Researcher: The starting design is a helical minibinder against an AraC effector-binding domain-containing protein from Actinomycetes.

Target: MEPTIVQRPEQPYLGRRESITMTEFARVADHLPTMFAGLASRGVPVAGAPFFRYREIEMAAEMVVEAGIPVAGPVEVDGPGFAGTLPAGRYVTVAHVGHPDELMAVTARLLDWAQDRGLTWDMTPTPTGEVWGCRLEMLMTNPAEQPDMHQWETVLLFKLAD

Starting design: MSRKELLIGIERVIAQISAYSAGVNLLEMSEEDIKELFEKWEKSLVDYIRELFEKNGIDDEEELEEAIEEAKEMLEERAEKMIEMSRELKEEYQ

In silico complex, binder last:
């Protein structure tokens, strides 16, 4: 699929943050069941698909990654989580239907697509890596309803500079 | 594809299963329901590994069996964690 540019409003979310490597995604993802249960127990509806938000990507392949659940407005934080906000602005977006292991290639193509068009990311270089304003993987498919991984949809959303 | 790259791919799939399992209400699922769900995902994961070996021209049956066994063990550990989380959540919220 070809990337597009979309305008997004601010989006509140409930988040948990971890420092992980590429083989440790479970450490951040495992917060999601307790976060969903907490919201459900308080009658707080979710406002969209859960996501990973990449805050920092370091040259040593370490990352600061959040697991997030969109919500309609600010929520009371229960436990070690935090209330966050996805910034309003322009995002390059692409949908991928297929195995999650293909996402690295999809990401590389999205980055190349934007570079070819002279677009500037909301990203700040650091001595050790990159700090991103908002770089998302939205997990659109419920694997309980669709066990066939070829049919799993992931939406990438990478924020452009203002 | 190296074995390291294969394990990274498998870990990504398991992380997405974990993320999407949060979309199922652990407060309302029985342990039997959770086990059945993971059995379906195990089948899908095994099919994925066979497809990867085929796509990459890897025909070493012993290596395929080892990769499948490792993936099954990883998924079983995740199922046990989800069941434990379900028990803890039910104690807290019910």
């Amino acid at each position: 699929m070809e990337p597009t540019i979309v305008q997004r409003p601010e989006q509140p979310y409930l988040g948990r943050r971890e420092s992980i490597t590429m083989t440790e995604f479970a450490r951040v993802a495992d917060h999601l069941p307790t976060m969903f249960a907490g919201l459900a127990s308080r009658g707080v509806p979710v406002a969209g698909a859960p996501f990973f938000r990449y805050r920092e990507i370091e040259m040593a392949a370490e990352m600061v990654v959040e697991a997030g659940i969109p919500v309609a407005g600010p929520v009371e934080v229960d436990g070690p989580g935090f209330a966050g906000t996805l910034p309003a602005g322009r995002y390059v977006t692409v949908a991928h239907v297929g195995h999650p292991d293909e996402l690295m290639a999809v990401t590389a193509r999205l980055l190349d697509w934007a570079q070819d068009r002279g677009l500037t990311w909301d990203m700040t270089p650091t001595p050790t890596g990159e700090v991103w304003g908002c770089r998302l993987e939205m997990l659109m498919t419920n694997p309980a309803e669709q066990p066939d991984m070829h049919q799993w949809e992931t939406v990438l959303l990478f924020k452009l500079a203002d | 594809m190296s074995r390291k790259e294969l394990l990274i791919g498998i870990e990504r799939v398991i992380a997405q299963i974990s993320a999407y399992s949060a979309g199922v209400n652990l407060l309302e699922m029985s342990e039997e329901d959770i086990k059945e769900l993971f059995e379906k995902w195990e089948k899908s994961l095994v099919d994925y590994i066979r497809e990867l070996f085929e796509k990459n021209g890897i025909d070493d049956e012993e290596e395929l069996e080892e990769a499948i066994e490792e993936a099954k063990e990883m998924l079983e550990e995740r199922a046990e964690k989800m069941i434990e989380m379900s028990r803890e959540l039910k104690e807290e919220y019910q």

How does it sit?

Modeller: Helix 1 runs between the target's Phe25 and its Leu139–Trp152 region. Helix 3 follows the target's Pro143–Pro147 loop, and helix 4 meets the target helix carrying Asp30. All structures and binding effects here are computed, not measured. Swapped residues are always the binder's, and their contact partners the target's.

Researcher: What about Glu11→Phe, Tyr20→Phe and Tyr93→Leu? Glu11 touches Thr23, Tyr20 hydrogen-bonds to the Leu139–Thr141 backbone, and Tyr93 rests on Gly38 and Ser41.

Modeller: Predicted binding is much weaker. No reliable pose emerges, so contacts cannot explain why.

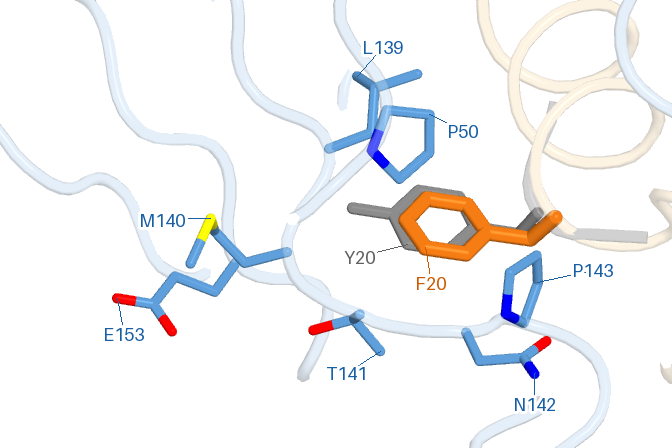
Tyr20→Phe near target Leu139–Pro143, with the old side chain gray, the new one orange and target residues blue. Dashes in these pictures mark polar contacts in a single prediction; the text follows the consensus of the predictions, so the two can differ.

Researcher: And Ala15→Ser with Lys40→Val? Ala15 meets Phe25, while Lys40 has no steady partner.

Modeller: The pair is predicted to be tolerated, without gain. Ser15 keeps Phe25 and Val40 reaches Pro147, but the pose shifts and binder Arg12 loses its Glu137 salt bridge, perhaps cancelling any benefit.

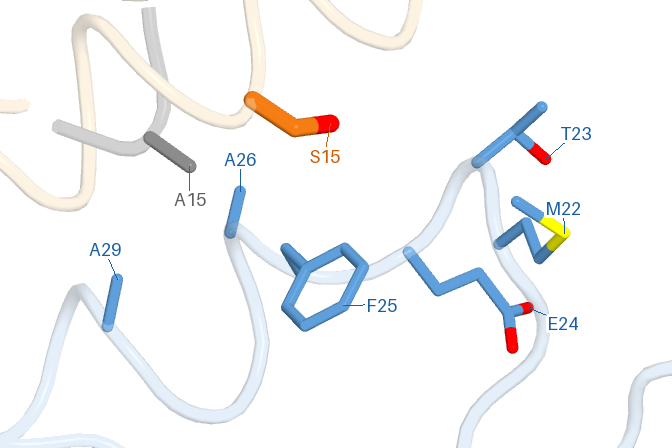
Ala15→Ser beside target Phe25.

Researcher: How do Tyr20→Thr, Glu51→Leu and Tyr93→Lys fare? Alongside those tyrosine contacts, Glu51 hydrogen-bonds to His150.

Modeller: This mutant comes out behind in the prediction. Thr20 touches Leu139 and Pro143 without backbone bonds, and the other two disengage, so the losses probably add up.

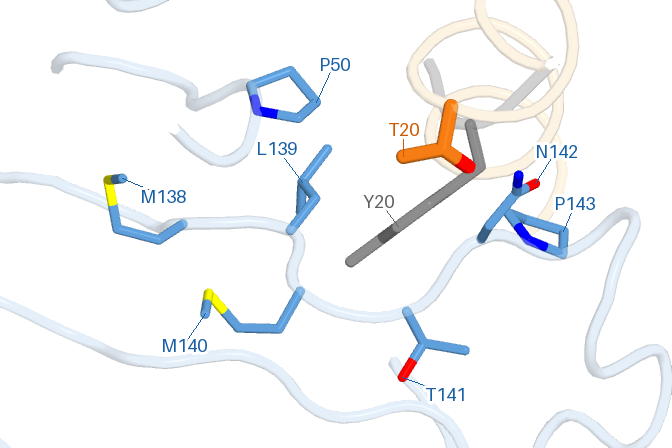
Tyr20→Thr near target Leu139 and Pro143.

Researcher: Arg12 lies against Phe25 and pairs with Glu137. What about Arg12→Ile with Tyr20→Glu and Tyr93→Thr?

Modeller: That is predicted to be severely damaging, with no dependable pose. Removing a salt bridge and two rings together may be too much.

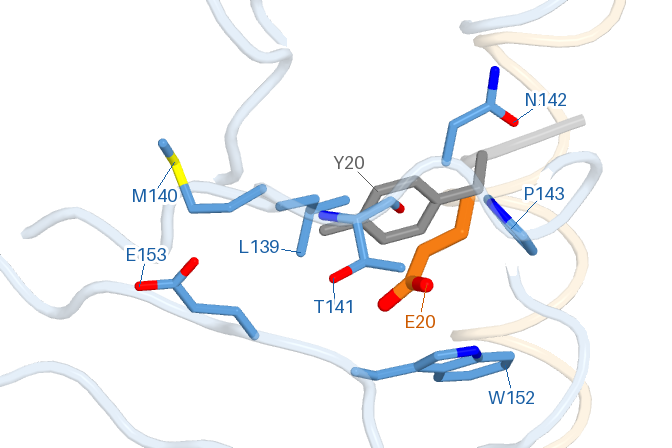
Tyr20→Glu near target Leu139–Pro143 and Glu153.

Researcher: And Tyr20→Trp, Trp41→Tyr and Arg78→Gln? Tyr20 and Trp41 both contact the Pro143 loop, and Arg78 pairs with Asp30.

Modeller: Predicted binding is much stronger, and this becomes the parent sequence, the base for further swaps. Trp20 bonds to the Leu139 and Thr141 backbone and reaches Ala49 and Pro50. Tyr41 bonds to the Ala144 backbone, while Gln78 grazes Asp30. The broader indole plausibly helps, though no swap is isolated.

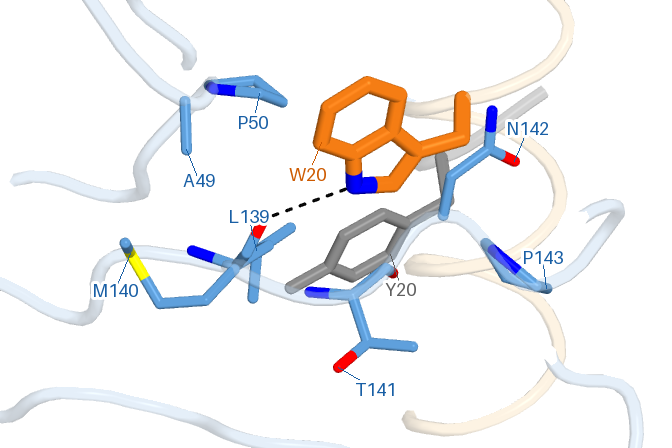
Tyr20→Trp among target Ala49, Pro50 and Leu139–Pro143.

Researcher: In helix 4, Lys81 forms a salt bridge with Asp30 and Leu89 skims Ala37. What do Lys81→His and Leu89→Ile do?

Modeller: The modelled interface deteriorates. Ile89 contacts Pro33, Thr34 and Ala37, but His81 offers Asp30 only a hydrogen bond, suggesting that the charge mattered more.

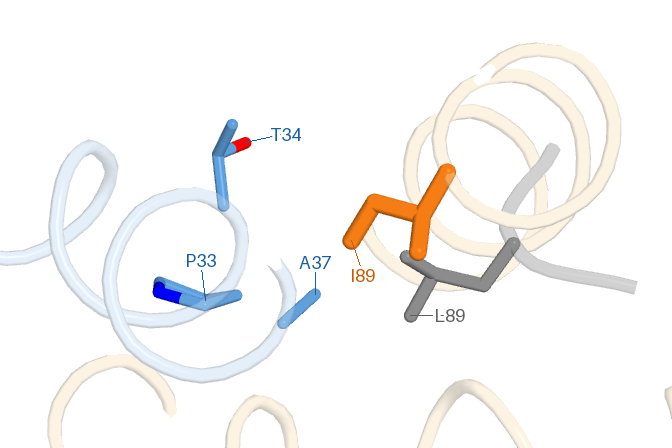
Leu89→Ile beside target Pro33, Thr34 and Ala37.

Researcher: And Ile8→Lys, Leu45→Phe and Glu51→Leu, whose original partners are Met22, Met149 and His150 respectively?

Modeller: The mutant falls far behind in the prediction. Phe45 keeps Met149, but Lys8 leaves Met22 and Leu51 cannot hydrogen-bond to His150. Those losses are the likely cost.

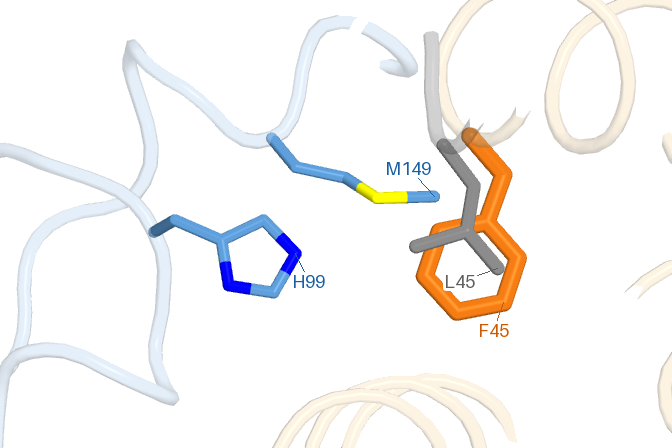
Leu45→Phe near target His99 and Met149.

Researcher: Gln16 touches Leu139, Pro143 and Trp152 and bonds to the Thr141 backbone, while Tyr48 bonds to Asp101. What about Gln16→Phe with Tyr48→His?

Modeller: The modelled interface improves, and both join the parent sequence. Phe16 lies against the same largely nonpolar patch, and His48 bonds to both Asp101 and His150. Either could account for the gain.

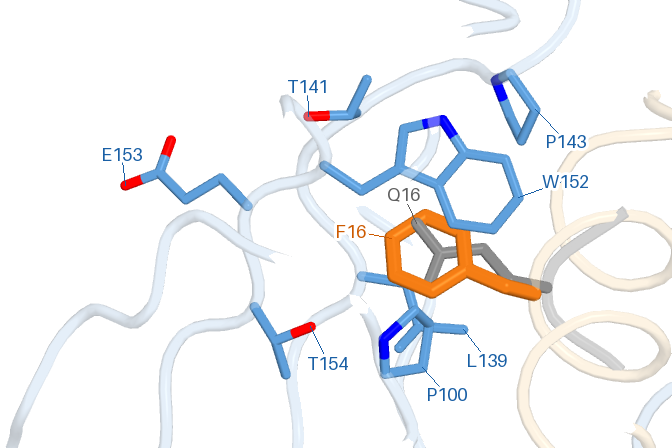
Gln16→Phe among target Leu139, Pro143 and Trp152.

Researcher: How about Glu11→Phe, Phe16→His and Trp20→Ser? Glu11 now bonds to the Phe25 and Ala26 backbone, and both rings touch Leu139 and Pro143.

Modeller: Predicted binding hardly changes. His16 keeps Leu139 and Trp152, but Phe11 and Ser20 lose the backbone bonds. The contacts don't explain this tolerance.

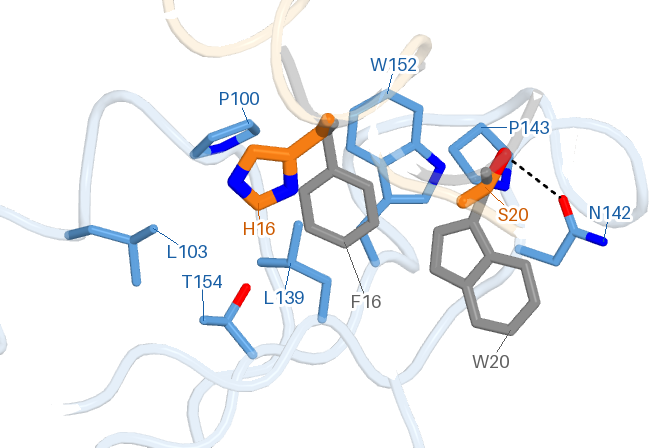
Trp20→Ser and Phe16→His near target Leu139, Pro143 and Trp152.

Researcher: And Ala19→Leu, Ala22→Gly and Leu52→Arg? Ala19 brushes Leu32 and Pro50, loop residue Ala22 meets Phe36, and Leu52 grazes Asp101.

Modeller: They come out level in the prediction. Leu19 nestles against Leu32 and Pro50–Phe52, and Arg52 pairs with Asp101 and Glu102. Gly22 loosens and binder Phe16 leaves Thr141 and Pro143, possibly offsetting that.

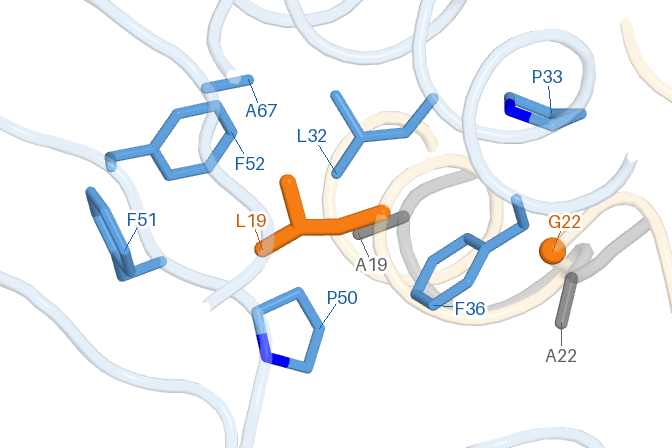
Ala19→Leu and Ala22→Gly near target Leu32, Phe36 and Pro50.

Researcher: What of Gly9→Asn, Ala22→Leu and His48→Tyr? Gly9 just reaches His99 and Asp101, Ala22 touches Phe36, and His48 bridges Asp101 and His150.

Modeller: Predicted binding is far weaker. Asn9 meets Asp101, Leu22 moves onto Leu32, Pro50 and Leu139, and Tyr48 loses His150. Binder Glu11 also loses Phe25, so added bulk may displace helix 1.

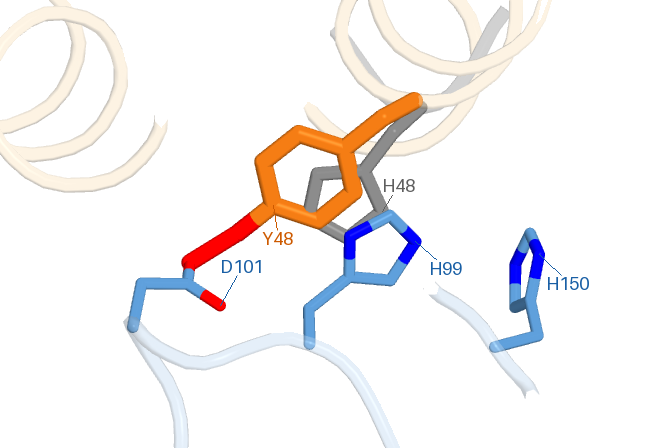
His48→Tyr beside target His99, Asp101 and His150.

Researcher: Ile17 touches Trp152, Ser18 bonds to Ala29 and Asp30, and Trp20 to Leu139 and Thr141. What happens with Ile17→Leu, Ser18→Gly and Trp20→Pro?

Modeller: The modelled interface deteriorates sharply. Leu17 keeps Trp152, but those hydrogen bonds vanish. Since serine is tolerated at position 20, helix disruption by proline and glycine is likelier than loss of the ring alone.

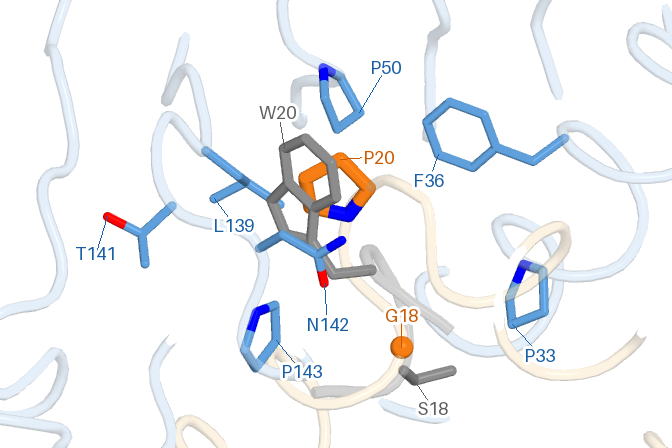
Trp20→Pro and Ser18→Gly near target Pro33, Phe36 and Pro143.

Researcher: And Ile17→Ala with Ser44→Glu? Ile17 sits on Trp152, and Ser44 bonds to the Met149 backbone.

Modeller: These are predicted to be very damaging. Ala17 scarcely reaches Trp152, and Glu44 lands beside Asp148, suggesting lost packing plus charge repulsion.

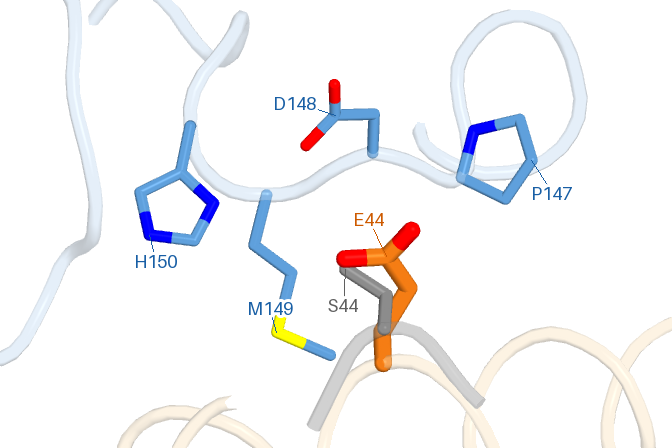
Ser44→Glu beside target Pro147, Asp148 and Met149.

Researcher: What about Ala22→Val, Lys40→Phe and Tyr41→Arg? Ala22 meets Phe36, Lys40 and Tyr41 touch Pro147, and Tyr41 bonds to the Pro143 and Ala144 backbone.

Modeller: The prediction puts this mutant far behind. Val22 shifts to Pro33, Phe40 keeps Pro147, and Arg41 retains only Pro143. Losing the ring at 41 or crowding position 22 could be responsible.

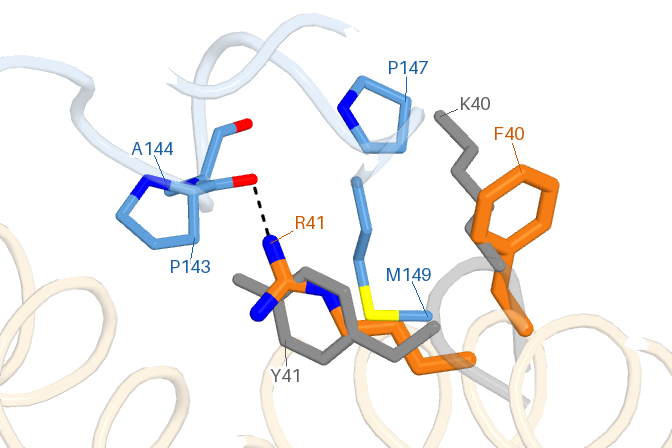
Tyr41→Arg and Lys40→Phe near target Pro143, Ala144 and Pro147.

Researcher: And Phe16→Tyr, Trp20→Phe and Gln78→Arg? Both rings contact Leu139 and Thr141, and Gln78 hydrogen-bonds to Asp30.

Modeller: Predicted binding is about the same. Phe20 keeps only Pro143, but Tyr16 bonds to the Met140, Thr141 and Glu153 backbone and Arg78 pairs with Asp30, which may compensate.

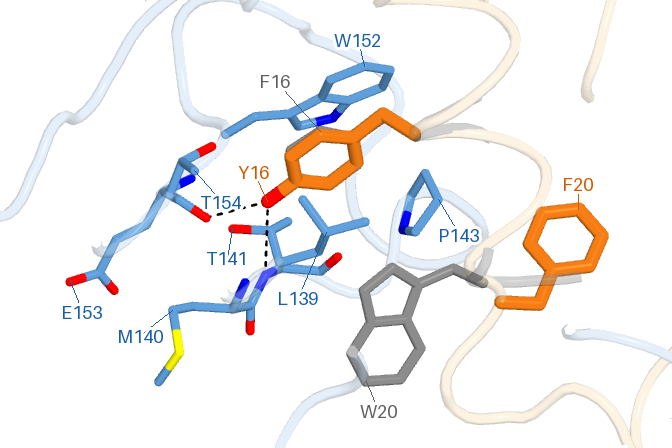
Phe16→Tyr and Trp20→Phe near target Met140, Thr141 and Pro143.

Researcher: How do Ser18→Trp, Leu52→Asn and Tyr93→Gln fare? Ser18 bonds to Ala29 and Asp30, Leu52 skims Asp101, and Tyr93 touches Ala37 and Ser41.

Modeller: They are predicted to be neutral. Trp18 spreads over Ala29, Asp30 and Pro33, and Asn52 bonds to Asp101, perhaps balancing the lost serine bonds and a disengaged Gln93.

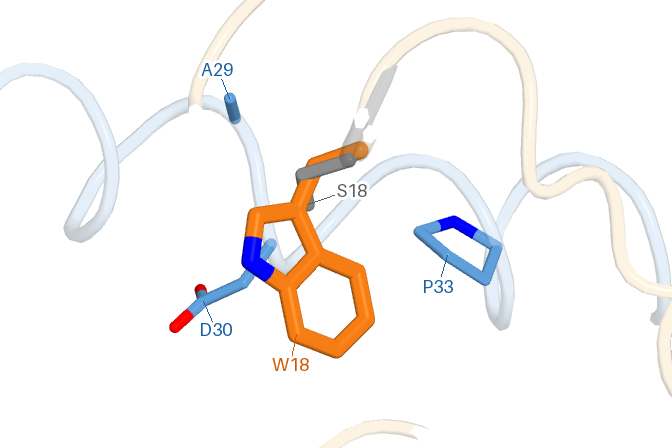
Ser18→Trp beside target Ala29, Asp30 and Pro33.

Researcher: And Ser21→Phe, Val24→Asp and Glu76→Arg? Loop residue Ser21 touches Pro33, while the others, in helices 2 and 4, lack steady partners.

Modeller: This mutant comes out ahead in the prediction and becomes the parent sequence. Phe21 only grazes Pro33 and the others stay clear, so direct contacts don't explain it. Binder Ala19 gains Pro50 and binder Ala22 gains Pro33, hinting at an indirect adjustment.

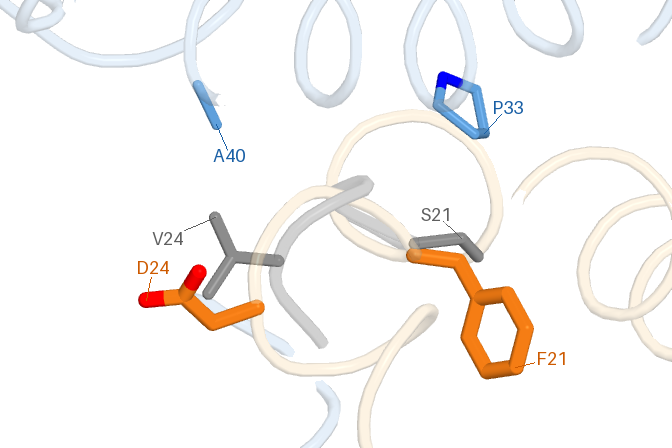
Ser21→Phe and Val24→Asp with target Pro33 and Ala40.

Researcher: Which design is best overall?

Modeller: That one, with predicted binding far stronger than at the start. It carries Gln16→Phe, Tyr20→Trp, Ser21→Phe, Val24→Asp, Trp41→Tyr, Tyr48→His, Glu76→Arg and Arg78→Gln.

Final design: MSRKELLIGIERVIAFISAWFAGDNLLEMSEEDIKELFEKYEKSLVDHIRELFEKNGIDDEEELEEAIEEAKEMLREQAEKMIEMSRELKEEYQ

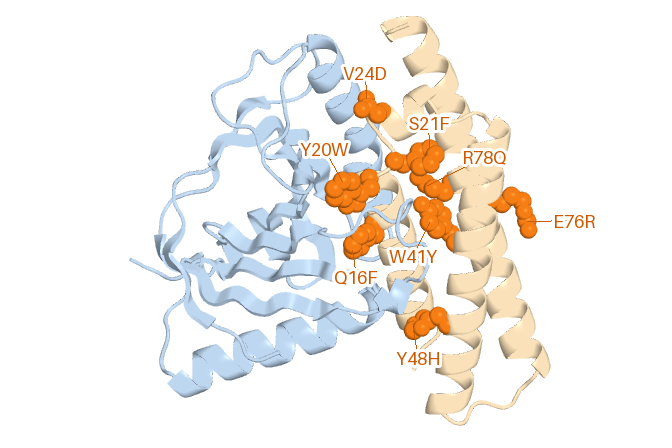
The final complex, with the target pale blue, the binder pale orange and side chains that differ from the start as orange spheres.

Researcher: What does this target want from a binder?

Modeller: The swaps come in groups, so single preferences are inferences. The predictions favor aromatics at binder positions 16, 20 and 41 against the target's Leu139–Trp152 region, ideally with hydrogen bonds to its exposed backbone, though 16 and 20 allow alternatives. They favor nonpolar side chains at 8 and 17, facing Met22 and Trp152. Around these sit polar pairs: binder Arg12 with Glu137, Lys81 with Asp30, His48 with Asp101 and His150, and Glu51 with His150. They also favor keeping 9, 22 and 44 small, and avoiding proline or glycine at 20 and 18, arginine at 41, and an acid beside target Asp148.